# Fitting a nanobody to a Terriglobia repressor

This site on a transcriptional repressor from Terriglobia, possibly a single domain of the protein, mixes hydrophobic side chains with charged and hydroxyl-bearing ones across helices, strands and loops. A nanobody has to cover the former without leaving the latter short of polar partners. Nothing here is assayed: all structures and effects on binding come from computation.

Target: MTKESFHVQSRNTRQKEAIRTAFLTEDRPLSPEETLNYAQEQVEGISIATIYRNISTLVEERWLTPVDIPGESTRYEVAGKGHHHHFRCNSCGKVFEMPGCGINGSNKPKLPRGFRATSHEFFLFGLCPSCK

Starting nanobody: QVQLQESGGGLVQAGGSLRLSCTASGRTSNIILMGWFRQAPGKEREFVATVVTSLDDTDYADSVKGRFTISRDNAKNTVYLQMNSLKPEDTAVYYCAAFIEPSASSERRARYWGQGTQVTVSS

The predicted pose of the binder on its target:
């Protein structure tokens, strides 16, 4: 490793660590803007461009997984969690994890004759405790 | 998919300037970030500069800050890297990169790379 590469890697490491810490501490899907807000507390002068670059790297490494919310910009969460669903607060826009499958057990939807469901997505929208 | 085409590399004396360009084509609507990386012989590819396509927010490696400027032509899906006050240590192959908004339902790559353009700075 060259002197220049080592220096860049050391700076990039602090930024990447601040970003990973934001996701681990909040333990919920974060937008790039939310990630910036948390990471700025750890590393002065970090830019939104740096956030996007590092999120892209972490997704490529399969450390983050994108969370698609209908009609909204993508959030990101730590990868490797089991099947779960999401709640989006209508007031603050934060997204939270809902443990387990939101449609439990005997609540299977009725399907037209001959149809087979292979997957589902479930989202709740409402107000979080801080916005009640 | 996205294709990236770089141009503008070459040989220049120390203290000189070069301007690189990179044009994206294909499914470009999902590109959220474009930028430049470089790789010198025997070294790892390193970050140089990026720009967020929706906000014109930029980021630079410390080694090029104040000397290099990234800019964008929105109408042409093109980014430029203006390289001033070039030093021999800036010698490298410069790669354009485009970063696509990932999707949980998509298996496409999150990153695309150009073929690279050689920049050589002689003393």
């Amino acid at each position: 490793m060259t002197k220049e590469s080592f220096h860049v890697q050391s700076r990039n490491t602090r930024q990447k660590e601040a970003i990973r810490t934001a996701f681990l501490t909040e333990d919920r899907p974060l937008s790039p803007e939310e990630t910036l807000n948390y990471a700025q507390e750890q590393v002065e002068g970090i830019s939104i461009a740096t956030i996007y670059r590092n999120i892209s790297t972490l997704v490529e490494e399969r450390w983050l997984t994108p969370v698609d919310i209908p009609g909204e910009s993508t959030r990101y969460e730590v990868a490797g969690k089991g099947h779960h669903h999401h709640f989006r607060c209508n007031s603050c826009g934060k997204v939270f994890e809902m443990p387990g499958c939101g449609i439990n057990g005997s609540n299977k939807p009725k399907l037209p004759r001959g149809f087979r469901a292979t997957s589902h997505e479930f989202f709740l929208f409402g107000l979080c405790p801080s916005c009640k | 998919q996205v294709q990236l085409q770089e141009s503008g590399g070459g040989l220049v004396q120390a203290g000189g300037s070069l301007r690189l360009s990179c044009t994206a084509s294909g499914r470009t609507s999902n590109i959220i970030l474009m930028g430049w990386f470089r790789q010198a012989p025997g070294k790892e590819r390193e970050f140089v500069a990026t720009v967020v396509t929706s906000l014109d927010d930029t980021d630079y490696a410390d080694s090029v800050k104040g000397r290099f400027t990234i800019s964008r032509d929105n109408a042409k899906n093109t980014v430029y890297l203006q390289m001033n006050s070039l030093k021999p240590e800036d010698t490298a192959v410069y790669y354009c990169a485009a970063f696509i908004e990932p999707s949980a339902s998509s298996e496409r790559r999150a990153r695309y790379w150009g073929q690279g353009t050689q920049v050589t700075v002689s003393s």

Numbering is sequential along each chain, with no antibody scheme applied. Replacements are always in the binder, and each design builds on the running best, initially the starting nanobody.

## The helical face and neighboring strands

F99Q is a predicted loss for binding. The CDR3 residue Phe99 rests on target Ser56, whereas the glutamine variant finds no reliable pose. The ring may supply packing that this version of the interface needs.

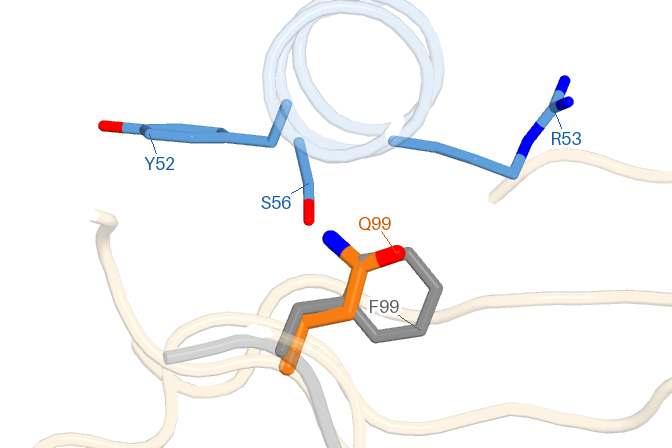
F99Q beside target Tyr52, Arg53 and Ser56, with the old side chain gray, the new one orange and target residues blue. Throughout, dashed lines are the polar contacts of just the one model drawn; the description keeps to bonds found in a majority of the models.

The P102L/S103T variant is modelled as a weaker binder than the running best. In CDR3, Pro102 lies against target Val59, Pro66 and Tyr76, and Ser103 hydrogen-bonds to target Asp68. The variant cannot be placed confidently, leaving either replacement suspect.

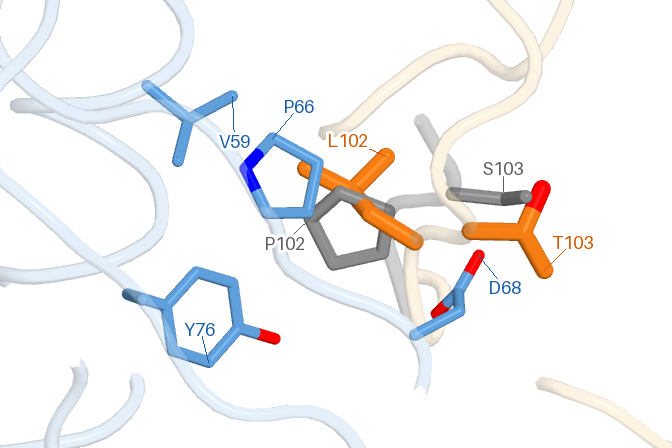
P102L/S103T with target Val59, Pro66, Asp68 and Tyr76.

For L33P/A104W, predicted binding moves downward. Leu33 in CDR1 touches target Ala49, Tyr52 and Arg53, while the Ala104 backbone bonds to target Asp68. No dependable pose emerges; proline could distort CDR1, or tryptophan could crowd CDR3.

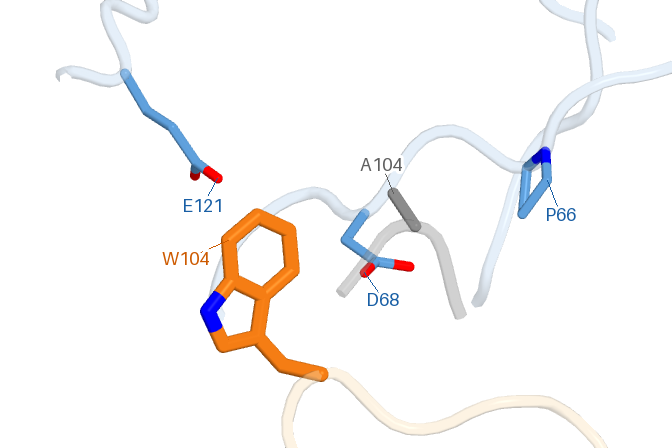
A104W laid onto the earlier pose, with target Pro66, Asp68 and Glu121.

Against the running best, T50I lowers predicted affinity. The binder's Thr50, in CDR2, only grazes target Ala49 and Arg53, and the isoleucine variant has no convincing placement. Such faint contacts do not explain the loss.

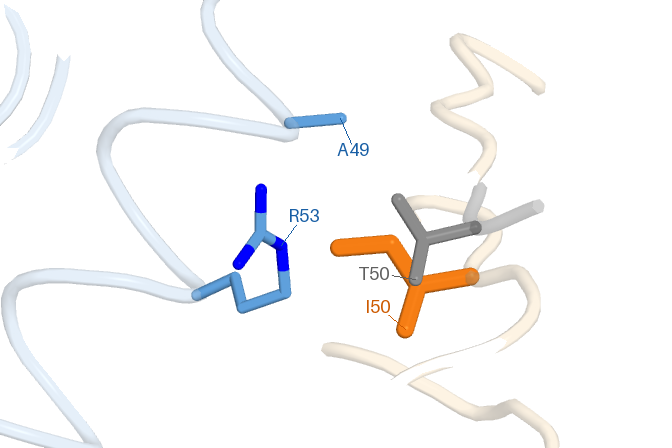
T50I near target Ala49 and Arg53.

Swapped into the running best, D57M/F99Q/P102T impairs modelled binding. Binder Asp57 leans on target Ile48 and bonds to the Ala49 backbone, a bond methionine's side chain is ill-suited to make. Both CDR3 packing residues also turn polar, and the uncertain pose prevents apportioning blame.

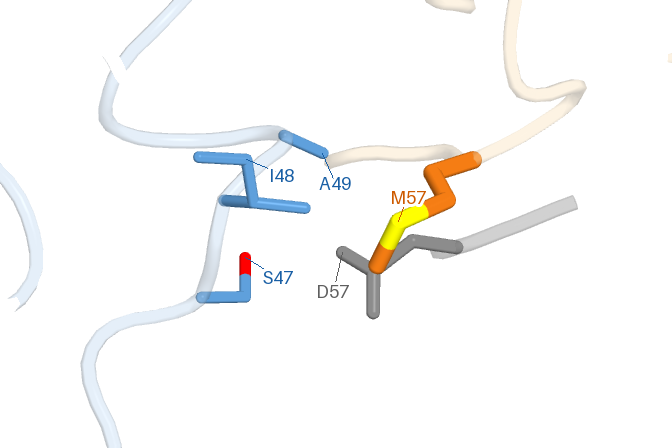
D57M with target Ser47, Ile48 and Ala49.

L55V/P102Y/R111K is a computed loss for binding. Binder Leu55 brushes target Ile48, Pro102 covers the hydrophobic patch around target Pro66, and Arg111 hydrogen-bonds to target Ser56 and Thr57. With no trustworthy pose, the cause stays open and the starting nanobody remains the running best.

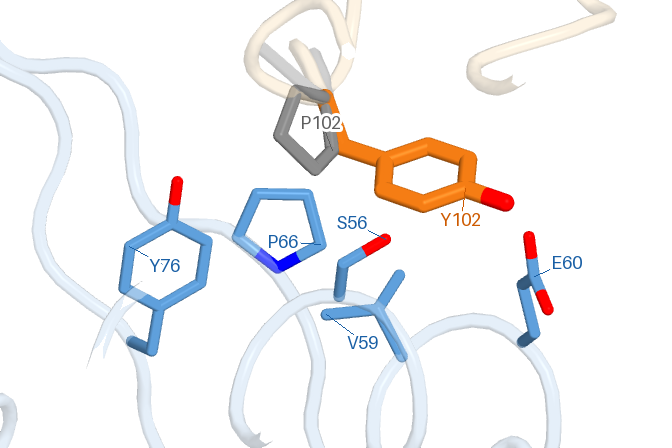
P102Y among target Ser56, Val59, Glu60, Pro66 and Tyr76.

## CDR2 and the helix-facing side chains

The S54K/L55Y/P102F variant is predicted to bind more strongly and becomes the running best. Ser54 has no steady contact, but Lys54 forms a salt bridge with target Glu33. Tyr55 hydrogen-bonds to that same glutamate and packs against it, Ile48 and Tyr52, well beyond leucine's light touch.

Phe102 keeps only target Pro66 of proline's packing partners, while binder Phe99 gains target Ile55 and Val59. Pairing a cation and a hydroxyl with the acid plausibly helps, though no replacement is isolated.

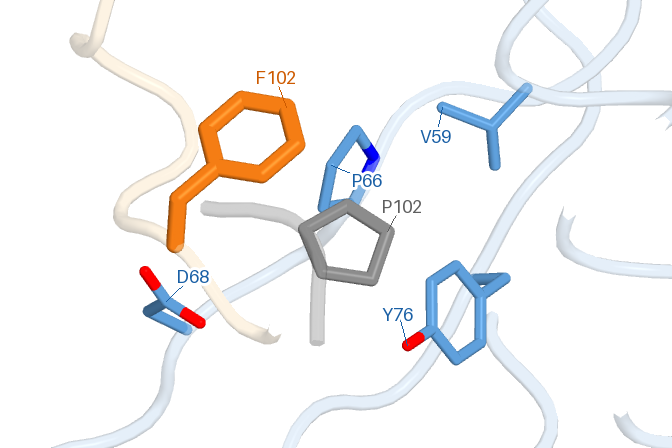
P102F with target Val59, Pro66, Asp68 and Tyr76.

With D57S, predicted binding moves upward, and serine is carried forward. Aspartate packs against target Ile48 and Ala49 and bonds to the latter's backbone; serine scarcely reaches either. Contacts do not explain the gain, but removing a charge beside nonpolar residues may reduce the cost of shedding water.

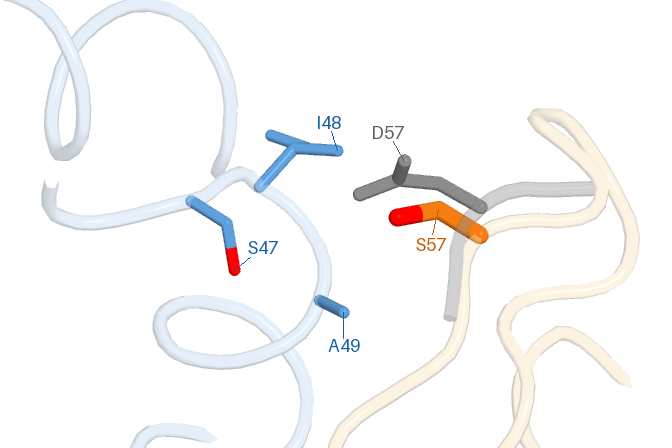
D57S beside target Ser47, Ile48 and Ala49.

Relative to the running best, F102L/S103T lowers computed affinity. Leu102 trades target Pro66 for Val59, keeping a backbone bond to Thr74, and Thr103 sits more closely on target Asp68. Binder Phe99 loses target Ile55 and Tyr76, and Arg111 its bond to target Ser56, suggesting a wider loosening of CDR3.

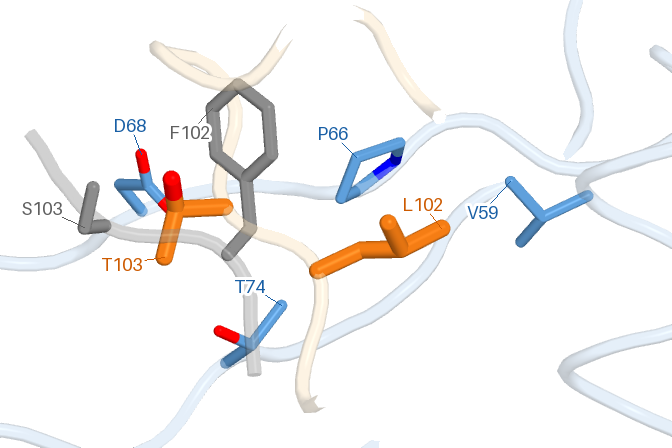
F102L/S103T with target Val59, Pro66, Asp68 and Thr74.

Introducing L33M/F99Q boosts predicted binding, giving a new running best. Met33 reaches target Arg53 as well as Tyr52, leucine's sole partner here. Gln99 exchanges packing on target Ile55, Ser56, Val59 and Tyr76 for a hydrogen bond to Ser56.

Phe102 spreads onto target Ser56 and Val59, and Ser57 bonds to the target's Ala49 backbone, although Arg111 loses some contacts. F99Q alone was unfavorable with Pro102, so Phe102 may now cover for the missing ring, or Met33 may supply the gain.

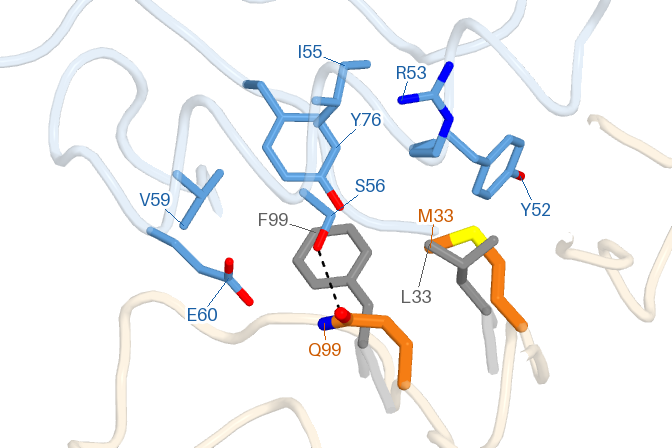
L33M/F99Q with target Tyr52, Arg53, Ile55, Ser56, Val59, Glu60 and Tyr76.

## CDR3 and the patch around target Pro66

S103T is binding-neutral in the model and is not retained. Ser103 hydrogen-bonds to target Asp68, whereas threonine merely skims Asp68 and Pro66. That bond appears dispensable here.

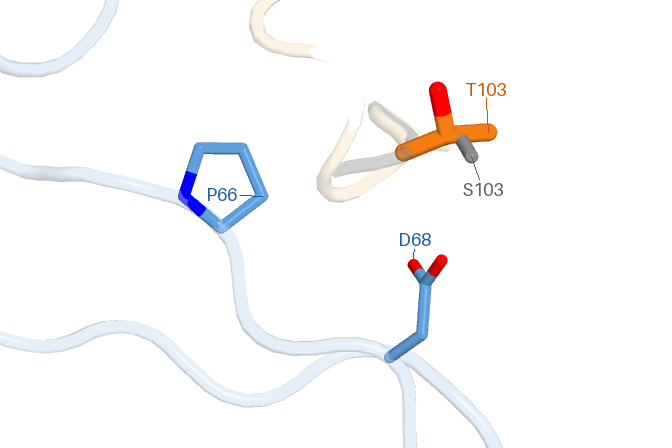
S103T near target Pro66 and Asp68.

The F102L/S103T variant, now in the Gln99 background, is expected to be a weaker binder than the running best. Leu102 keeps target Val59, Pro66, Tyr76 and the Thr74 backbone bond but loses Ser56; Thr103 again gives up its bond to target Asp68. Since S103T alone is neutral, leucine is the likely cause, perhaps covering less surface than the ring.

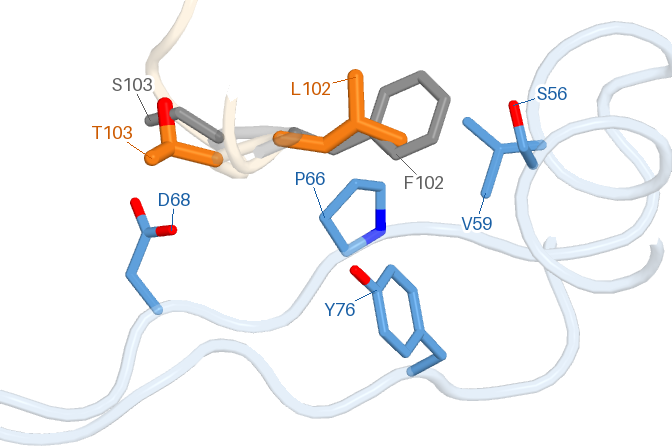
F102L/S103T with target Ser56, Val59, Pro66, Asp68 and Tyr76.

For I100F/F102L/S103T, the predicted direction is downward. Neither isoleucine nor phenylalanine at 100 touches the target steadily. Leu102 lacks target Ser56 and Pro66, and Thr103 makes only glancing contacts. A ring at 100 apparently cannot substitute for one at 102.

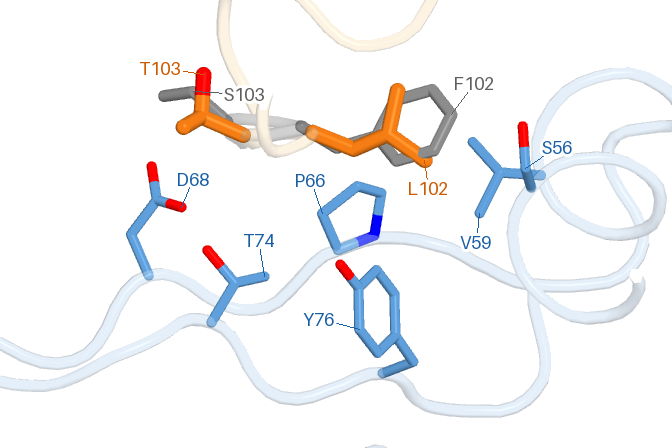
F102L/S103T with target Ser56, Val59, Pro66, Asp68, Thr74 and Tyr76.

R109G keeps modelled affinity at the running best's baseline and is not adopted. Neither residue engages the target consistently, which fits the result. Binder Lys65 and Arg108 approach target Arg11 and Arg62, respectively, without an evident net penalty from the like charges.

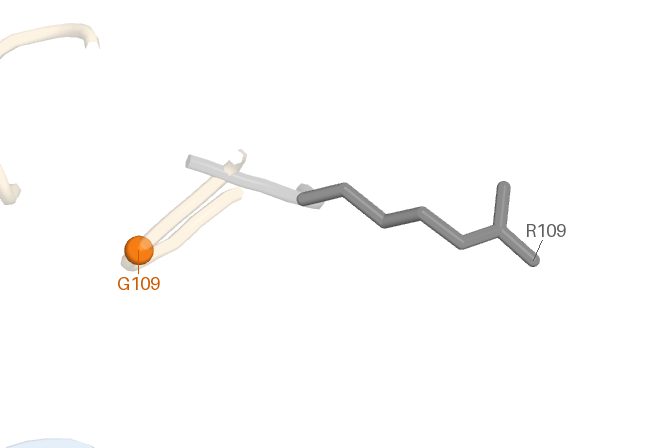
R109G with the old binder laid onto the new pose and no target residue close enough to draw.

## Polar contacts in CDR2 and CDR3

Swapped into the running best, D59Y/E101D/F102Y severely impairs predicted binding. Binder Asp59 hydrogen-bonds to target Thr50 and forms a salt bridge with Arg53, while Glu101 bonds to target Thr74 through both its side chain and backbone. The variant has no credible pose. Removing one acid, shortening another and adding a hydroxyl at the hydrophobic patch could each contribute.

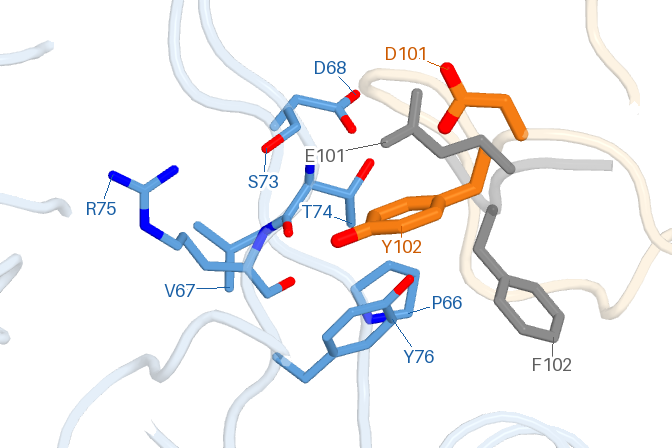
E101D/F102Y laid onto the earlier pose, with target Pro66, Val67, Asp68, Ser73, Thr74, Arg75 and Tyr76.

Y55S/S57G/R111K is a modelled loss for binding. Ser55 only brushes target Ile48, giving up tyrosine's contacts with Glu33 and Tyr52, and Lys54's salt bridge disappears too. Gly57 loses the bond to target Ala49. Lys111 retains the salt bridge to target Glu60 but drops Ser56. A new bond from the binder's Thr58 backbone to target Ser47 seems insufficient compensation.

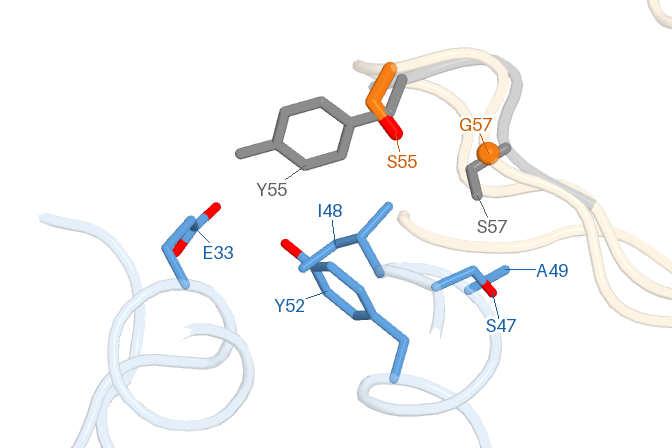
Y55S/S57G with target Glu33, Ser47, Ile48, Ala49 and Tyr52.

The F102P/R111Q variant is predicted to bind more weakly than the running best. Proline keeps target Pro66, Tyr76 and the Thr74 backbone bond but misses Ser56 and Val59. Gln111 still bonds to target Ser56 but, being uncharged, cannot form a salt bridge with Glu60. Either loss could matter.

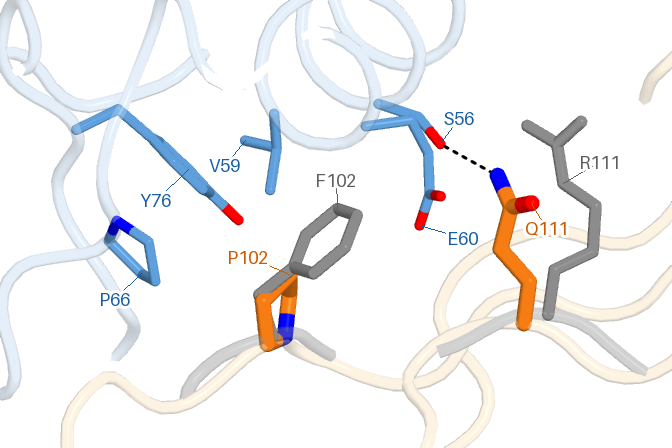
F102P/R111Q with target Ser56, Val59, Glu60, Pro66 and Tyr76.

## What this surface favors

The best design overall carries L33M/S54K/L55Y/D57S/F99Q/P102F. Its predicted binding is far better than the starting nanobody's, with moderate confidence in the modelled interface.

Final nanobody: QVQLQESGGGLVQAGGSLRLSCTASGRTSNIIMMGWFRQAPGKEREFVATVVTKYDSTDYADSVKGRFTISRDNAKNTVYLQMNSLKPEDTAVYYCAAQIEFSASSERRARYWGQGTQVTVSS

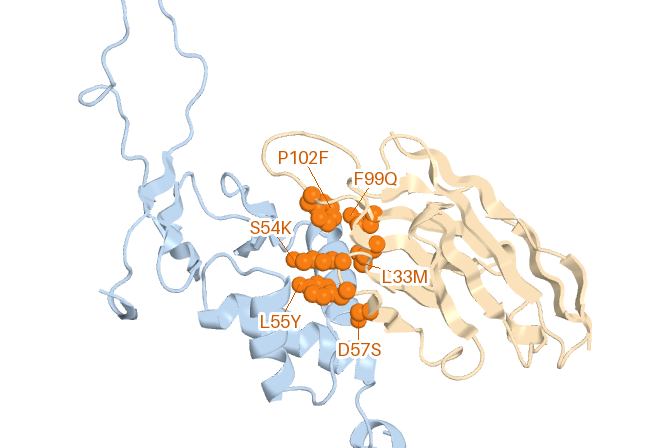
The final complex, with the target pale blue, the binder pale orange and side chains differing from the start as orange spheres.

The predictions favor phenylalanine at binder position 102, spanning target Ser56, Val59, Pro66 and Tyr76. In CDR2 they favor a cation at 54 and a hydroxyl-bearing ring at 55 facing target Glu33, introduced together, and small, neutral serine at 57. Met33 against target Tyr52 and Arg53 and Gln99 at target Ser56 are supported only as a pair, alongside Phe102.

Binder Asp59, Glu101 and Arg111 seem worth keeping as polar partners for target Arg53, Thr74 and Ser56/Glu60, respectively, although none is varied alone. Positions 103 and 109 tolerate the threonine and glycine tried there. The predictions discourage leucine at 102, isoleucine at 50, glutamine at 99 in the otherwise unchanged starting nanobody, and combinations that strip away the contacts with target Glu33 or the acids at binder positions 59 and 101.